# Antibody Fv variants against the UPF0235 protein CVU30_06010

The target was the UPF0235 protein CVU30_06010 from Betaproteobacteria.

Target sequence: MATPCPTNSYLRVEATGAVTVSVHVVPNASRTEADGLHDGALRVRLHAPPVDGKANEAVAAWLADTLKVRRSEVALIRGQTSRRKQLRVTPDAASHAHWDDLVTSGRTKTKP

Starting Fv, with its heavy chain (HC) and light chain (LC) each numbered sequentially: VH: EVQLVQSGAEVKKPGSSVKVSCKASGGTFSNSGISWVRQAPGQGLEWMGAIIISFGATNYAQKFQGRVTITADESTSTAYMELSSLRSEDTAVYYCARLSDSGGYFDYWGQGTLVTVSS VL: NFMLTQPHSVSESPGKTVTISCTRSSGSIGDGLVQWYQQRPGSAPTTVIYEDSKRPSGVPDRFSGSIDSSSNSASLTISGLKTEDEADYYCQSFDDSVNSLIFGGGTKLTVL

Predicted structure:
Amino acid sequence: MATPCPTNSYLRVEATGAVTVSVHVVPNASRTEADGLHDGALRVRLHAPPVDGKANEAVAAWLADTLKVRRSEVALIRGQTSRRKQLRVTPDAASHAHWDDLVTSGRTKTKP
Amino acid sequence: EVQLVQSGAEVKKPGSSVKVSCKASGGTFSNSGISWVRQAPGQGLEWMGAIIISFGATNYAQKFQGRVTITADESTSTAYMELSSLRSEDTAVYYCARLSDSGGYFDYWGQGTLVTVSS
Amino acid sequence: NFMLTQPHSVSESPGKTVTISCTRSSGSIGDGLVQWYQQRPGSAPTTVIYEDSKRPSGVPDRFSGSIDSSSNSASLTISGLKTEDEADYYCQSFDDSVNSLIFGGGTKLTVL
Repeated sequence: MATPCPTNSYLRVEATGAVTVSVHVVPNASRTEADGLHDGALRVRLHAPPVDGKANEAVAAWLADTLKVRRSEVALIRGQTSRRKQLRVTPDAASHAHWDDLVTSGRTKTKP
Repeated sequence: EVQLVQSGAEVKKPGSSVKVSCKASGGTFSNSGISWVRQAPGQGLEWMGAIIISFGATNYAQKFQGRVTITADESTSTAYMELSSLRSEDTAVYYCARLSDSGGYFDYWGQGTLVTVSS
Repeated sequence: NFMLTQPHSVSESPGKTVTISCTRSSGSIGDGLVQWYQQRPGSAPTTVIYEDSKRPSGVPDRFSGSIDSSSNSASLTISGLKTEDEADYYCQSFDDSVNSLIFGGGTKLTVL
């Protein structure tokens, strides 16, 4: 069941109805998962090499899977060559996305 | 068929507030975005702000930040725009407009509400 | 923050073709989808073009929209002009830096 998008440091509802997700990516992880915050952005560990195209696709695909929306509804709009990235979820997809699943996945894991 | 019906014309004094209503019928209200756009006499369209109803999220144009409040009541399928500290230059026709289900453009417009601010 | 600049007025004879320009002052015209609205005197606006070039149902195919990256502008083209096309026309785009919808200043089309 889709849930309303919560307001927090890494989620912003645009006037168009789209939602932007601010992430800080950490490549070369053993698995892809969200793990807390980095300077307000959602920290996402990626099972992907630190090559921009692969990291960009990995984080976009992970976000789409987490929100249960089609991959085509998620676009990287900023930070193509930066660890600080912004992804946009389309207005239609945002209205039925599983935002609680994203927020739950973003909670801090047990410390290393 | 979606229709947006706005409240009637108002005459206000400088320094007061106005609250304009926009009642939607014939469609899904809770999955909609409602924007407010005004047009002063002989002038162009000016976006004031929007509410994305399912999220309860509001966004306001910088010019109106602090003076405009946009709300929605899902039980009556009605959106509201309140503009405070009115001045003569706030005399305009105020439109509500519904964002399309795909977002990005307005598929339905209200009939407009004339607000006249005069001493 | 960007502005959208339109000519104040244009005129043309019935049966002819007119093009109304919409020039973006900063950033790329392609960074936001462009809509076009028609407003007849005393009436609310209606959409004639959305997402750069798409027509809502009921809008005749003599209305077309296009984007030109070299001049950083969008254009509304109306062919086979009819007297009922006499109206004000506004372009509109989204500015994600301030999360705002931006309207052009409007163009009065006179059909002689």

All structures and binding effects described here were predicted by computation rather than measured in a laboratory.

## Around target residues 12 to 17

The first variant carried LC Asn99Asp. The asparagine, in CDR-L3, lay against target Arg12 and Glu14 and formed hydrogen bonds to the backbone of target Val13 and Ala15. The variant ranked lower than the starting design and gave no reliable binding geometry. Aspartate cannot donate hydrogen bonds as an amide does, so the backbone pairing probably suffered, and its charge may also have repelled target Glu14.

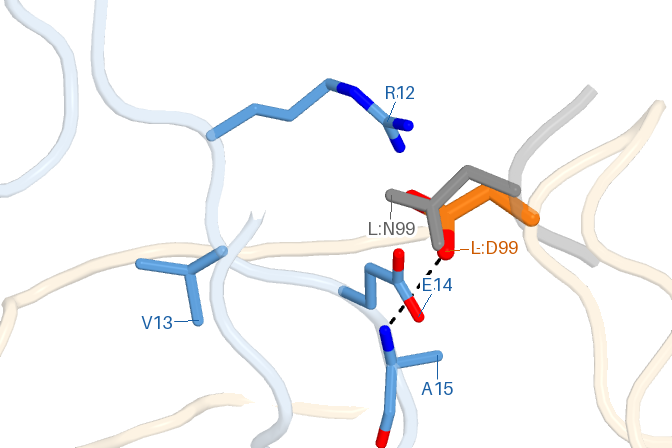
LC Asn99Asp, with the old side chain in gray, the new one in orange and target Arg12, Val13, Glu14 and Ala15 in blue. In every panel, a dashed line is a polar contact in that particular model; the text goes by what most predictions agree on, which may be fewer bonds.

HC Asn59Asp made the same exchange in CDR-H2, where the asparagine rested on target Ala15. Predicted binding was far weaker, and the complex could not be modelled with confidence. A negative charge may be poorly tolerated beside a nonpolar residue that adjoins the acidic target Glu14.

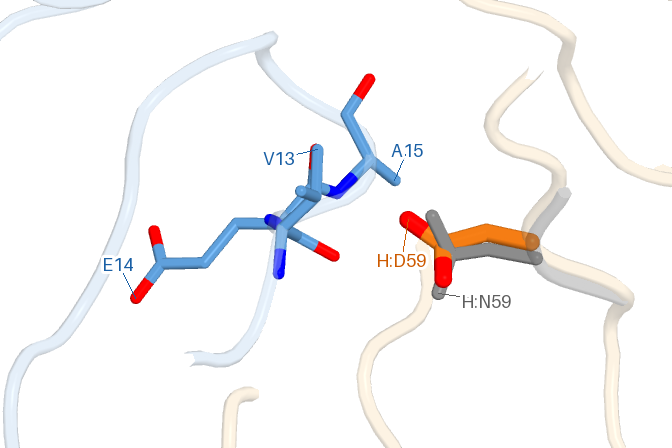
HC Asn59Asp, overlaid on the earlier design's pose, with target Val13, Glu14 and Ala15.

LC Leu101Gly removed a CDR-L3 side chain that only grazed target Thr16. This variant ranked far lower and had no dependable pose. So small a contact does not explain the loss, but the leucine may have supported the loop, which glycine would leave more flexible.

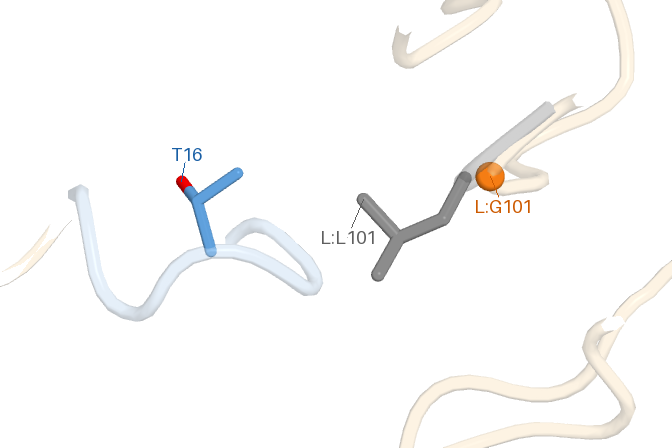
LC Leu101Gly, overlaid on the earlier design's pose, with target Thr16.

The next variant combined HC Ile52Phe with LC Phe94Tyr. The isoleucine, in CDR-H2, sat against target Val13 and Gly17, while the CDR-L3 phenylalanine covered target Glu14 and Thr16. Together the mutations were predicted to impair binding severely, and no clear pose emerged. A ring at HC position 52 may have been too bulky, although this variant could not separate the two effects.

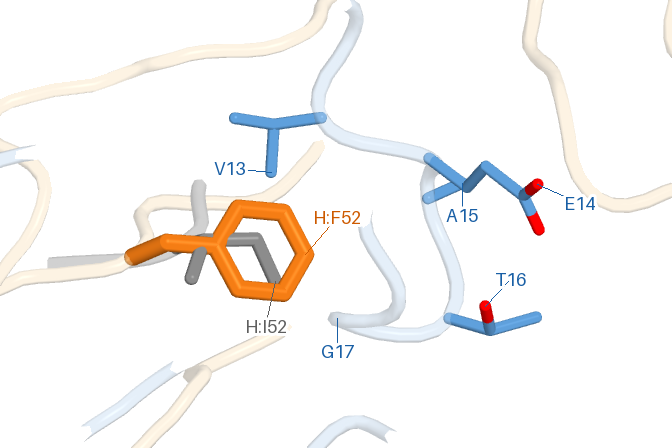
HC Ile52Phe beside target residues Val13 to Gly17.

HC Ile52His changed only the residue facing target Val13 and Gly17. It ranked far below the starting design, with no trustworthy placement on the target. A flat, polar ring was probably a poor substitute for a branched hydrocarbon on this nonpolar patch.

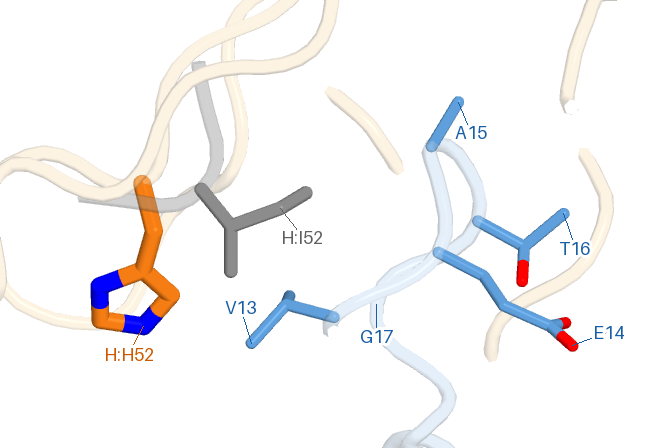
HC Ile52His, overlaid on the earlier design's pose, with target residues Val13 to Gly17.

HC Ala57Lys lengthened a small CDR-H2 residue that also touched target Val13. Predicted binding was essentially unchanged, and the alanine was retained. Lysine kept the same contact and added none, perhaps because its flexible chain could turn the charge toward solvent.

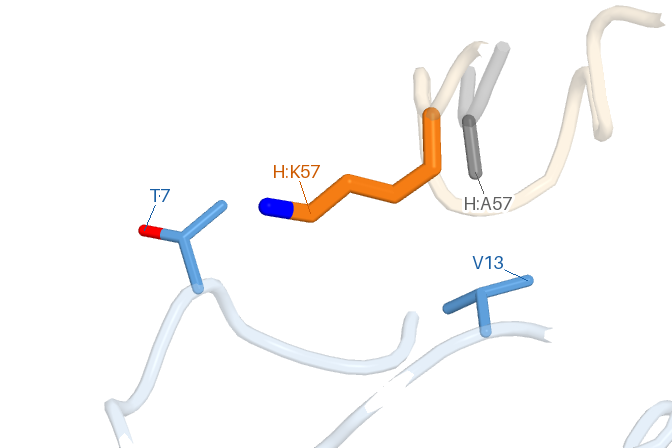
HC Ala57Lys with target Thr7 and Val13.

HC Ile52Val trimmed one carbon from the side chain lying on target Val13 and Gly17. Predicted binding became much weaker, and the pose was uncertain. Valine is also branched and hydrophobic, so those properties were apparently not enough. Together with the ring substitutions, this suggested a site that depended on the particular size and shape of isoleucine.

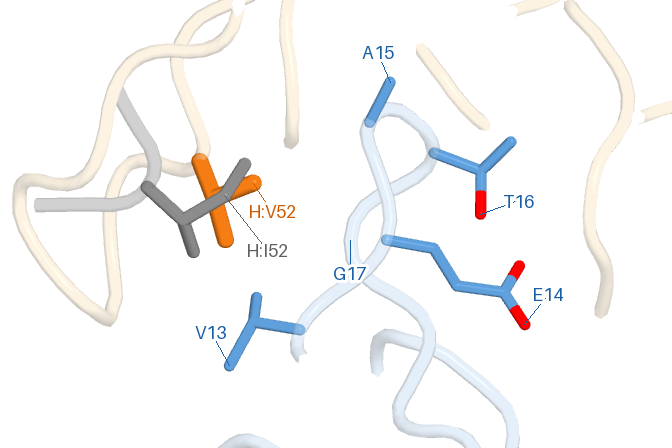
HC Ile52Val beside target residues Val13 to Gly17.

## The CDR3 loops

HC Asp101Gln and LC Phe94Tyr were introduced together into the starting design. The aspartate, in CDR-H3, made marginal contact with target Asp92, and the phenylalanine lay over target Glu14 and Thr16. The variant ranked higher and became the best design so far, with both mutations carried forward.

The tyrosine preserved the ring contacts and added a hydrogen bond to target Glu14, while the glutamine still only brushed target Asp92. The gain could have come from the new hydroxyl, from removing a negative charge near another, or from both. The result also suggested that HC Ile52Phe had been the damaging member of the earlier pair.

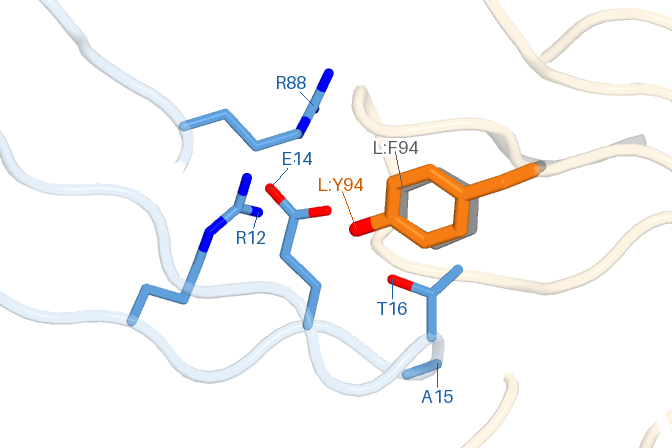
LC Phe94Tyr with target Arg12, Glu14, Ala15, Thr16 and Arg88.

HC Leu99Arg replaced a CDR-H3 leucine that leaned on target Thr16. It ranked far lower than the best design so far and yielded no reliable model of the complex. The long, charged side chain probably fitted badly in a space that suited a compact nonpolar one.

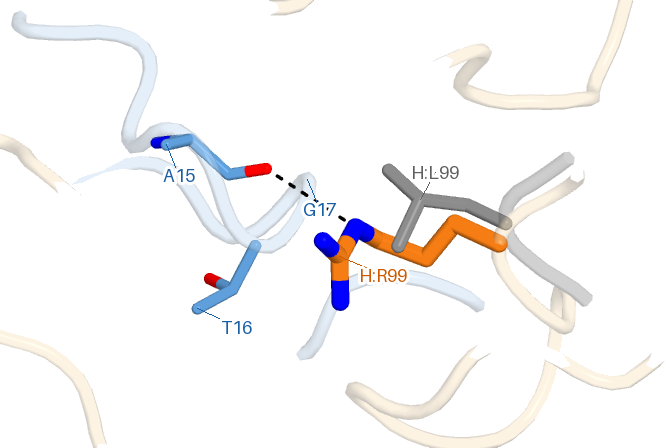
HC Leu99Arg with target Ala15, Thr16 and Gly17.

## CDR-H2 and CDR-L3

HC Ser54Leu enlarged a CDR-H2 residue that scarcely reached target Pro4. The mutation was predicted to improve binding and joined the best design so far. Leucine settled against Ser95 in a target helix, so its greater reach probably extended the contact surface.

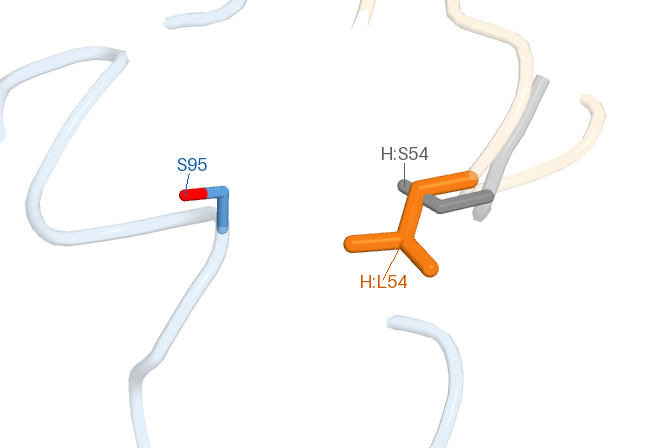
HC Ser54Leu with target Ser95.

Another variant paired HC Ile52Asp with LC Asn99Met. The isoleucine contacted target Val13 and Gly17, while the asparagine touched target Glu14 and hydrogen-bonded to the backbone of target Val13 and Ala15. Predicted binding was far weaker, and the Fv could not be placed confidently. One mutation put a charge on a nonpolar patch and the other removed a hydrogen-bonding amide, so either or both could have been responsible.

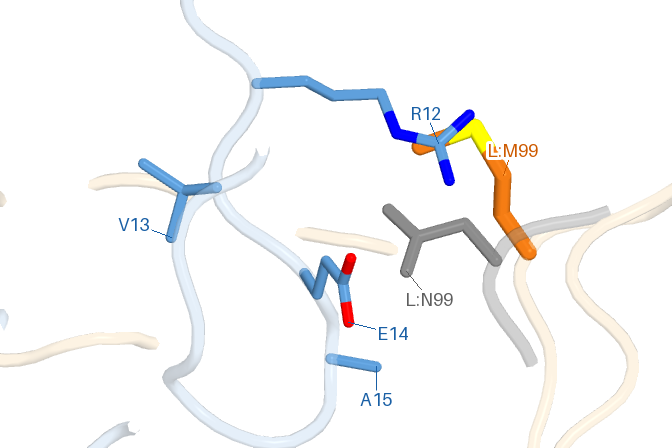
LC Asn99Met, overlaid on the earlier design's pose, with target residues Arg12 to Ala15.

LC Tyr94Thr exchanged the ring over target Glu14 and Thr16 for a short side chain. In the model of the best design so far, the tyrosine's hydrogen bond went to target Arg12 rather than Glu14. The variant ranked much lower and lacked a well-defined pose. Threonine also has a hydroxyl, but it probably could neither reach as far nor cover the same surface.

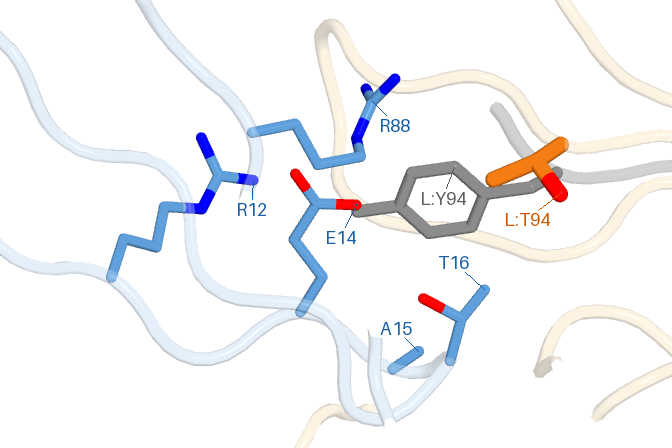
LC Tyr94Thr with target Arg12, Glu14, Ala15, Thr16 and Arg88.

## The target's arginines and the Val13 to Thr16 segment

LC Gly32Glu added an acidic side chain at a CDR-L1 position that had no consistent contact with the target. Predicted binding was stronger, and this variant became the best design so far. The glutamate formed a salt bridge with target Arg88, which likely explained the gain. Unlike the aspartates introduced earlier, it supplied a charge pair without replacing a contacting side chain.

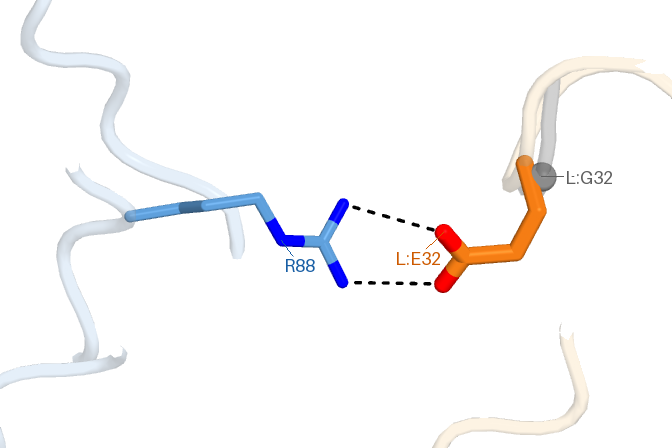
LC Gly32Glu with target Arg88.

HC Ala57Ile put a larger hydrophobic residue in place of the alanine on target Val13. The variant ranked lower and was not kept. Isoleucine maintained that contact and also reached target Thr7, so the contacts alone did not explain the result. Since lysine had been tolerated, branching close to the backbone was a more likely difficulty than size.

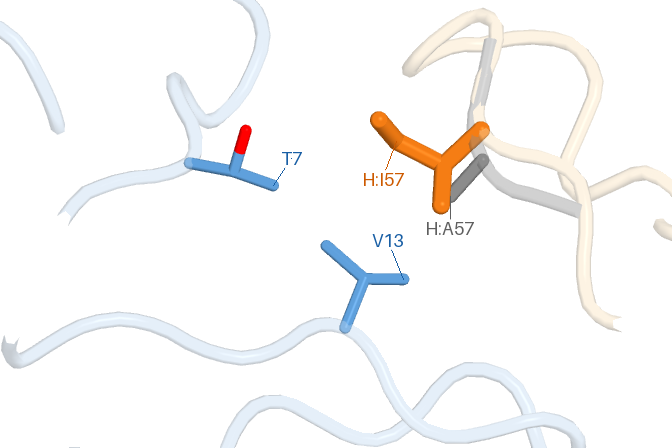
HC Ala57Ile with target Thr7 and Val13.

LC Leu101Asn substituted a polar residue of similar size for the leucine at the edge of target Thr16. This was predicted to impair binding greatly, and no convincing pose was found. With glycine and asparagine both faring poorly, the position appeared to need hydrophobic bulk, perhaps to brace CDR-L3 within the Fv.

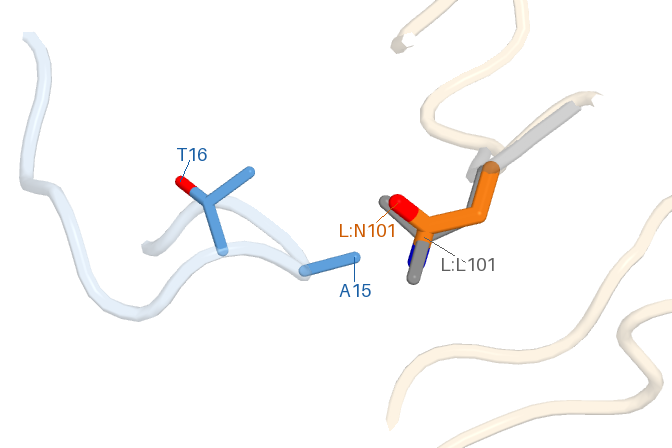
LC Leu101Asn, overlaid on the earlier design's pose, with target Ala15 and Thr16.

HC Leu99Arg was then combined with LC Asp96Ile. The leucine rested on target Thr16. The aspartate, in CDR-L3, formed salt bridges with target Arg12, Arg78 and Arg88 and a backbone hydrogen bond with Arg12, although it also lay near the negative charge of target Glu14. The variant ranked far lower.

The new arginine only skimmed target Thr16, Gly17 and Pro91, and the isoleucine made glancing contacts with target Glu14 and Arg88. Losing the salt bridges was plausibly costly, but HC Leu99Arg had already caused a large drop alone, so the share due to LC Asp96Ile remained unknown.

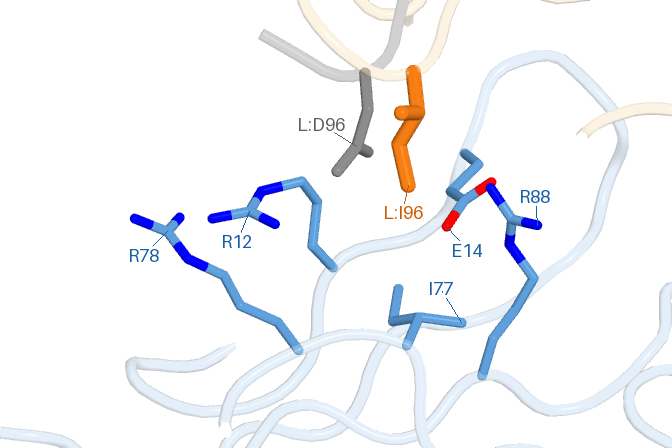
LC Asp96Ile with target Arg12, Glu14, Ile77, Arg78 and Arg88.

## CDR-H3 near target Pro91

HC Gly103Trp placed a large ring where glycine had just grazed target Pro91. The variant ranked about the same as the best design so far and was not carried forward. Tryptophan lay against target Arg88, Thr90 and Pro91, but HC Leu99 lost its contact with target Thr16. The gain at one site may have been offset by the loss at the other.

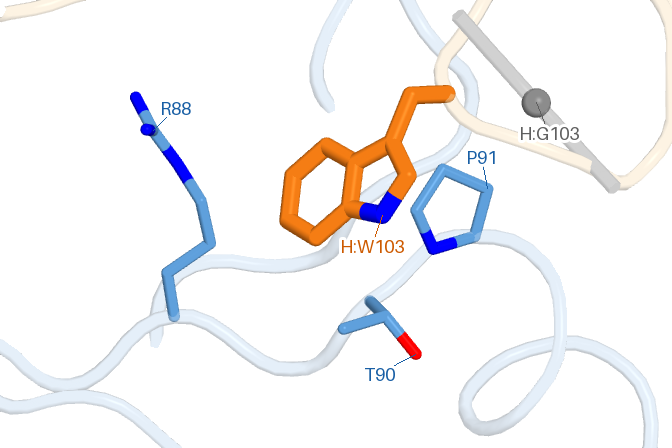
HC Gly103Trp with target Arg88, Thr90 and Pro91.

## The whole interface

The best design overall was the variant that added LC Gly32Glu to HC Ser54Leu, HC Asp101Gln and LC Phe94Tyr. It ranked far higher than the starting design, and its interface was predicted with moderate confidence.

Final sequence: VH: EVQLVQSGAEVKKPGSSVKVSCKASGGTFSNSGISWVRQAPGQGLEWMGAIIILFGATNYAQKFQGRVTITADESTSTAYMELSSLRSEDTAVYYCARLSQSGGYFDYWGQGTLVTVSS VL: NFMLTQPHSVSESPGKTVTISCTRSSGSIGDELVQWYQQRPGSAPTTVIYEDSKRPSGVPDRFSGSIDSSSNSASLTISGLKTEDEADYYCQSYDDSVNSLIFGGGTKLTVL

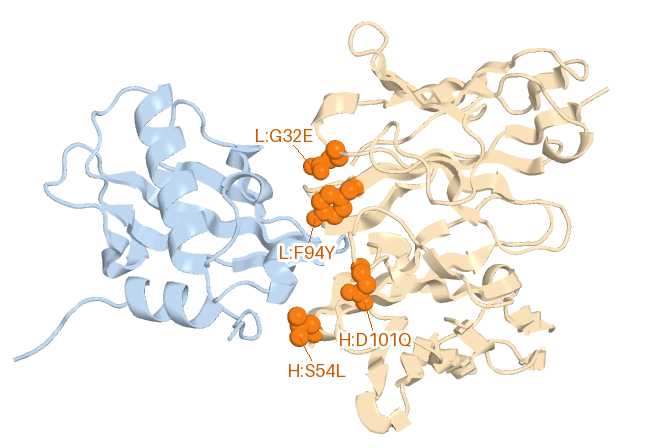
The final complex, with the target in pale blue, the binder in pale orange and the side chains that differ from the start as orange spheres.

The predictions favored a close fit to target residues Arg12 to Gly17. That fit called for isoleucine at HC position 52, leucine at HC position 99, an aromatic ring at LC position 94 and an amide at LC position 99 to pair with the target backbone. HC Trp47 lay on target Ala15, and HC Phe55 contacted target Pro4, Cys5, Val13, Val19 and Ala94, although neither was varied.

Around this core, the predictions favored acidic residues facing the target's arginines, with LC Glu32 joining LC Asp96 at target Arg88, and a leucine at HC position 54 to reach target Ser95. HC Gln101 and LC Tyr94 were favored as a pair.

The changes to avoid were aspartate at HC position 59 or LC position 99, arginine at HC position 99, loss of the ring at LC position 94, loss of hydrophobic bulk at LC position 101, and even a conservative replacement of HC Ile52. Alanine sufficed at HC position 57 and glycine at HC position 103, where the extra contacts of isoleucine and tryptophan, respectively, left predicted binding weaker or about the same.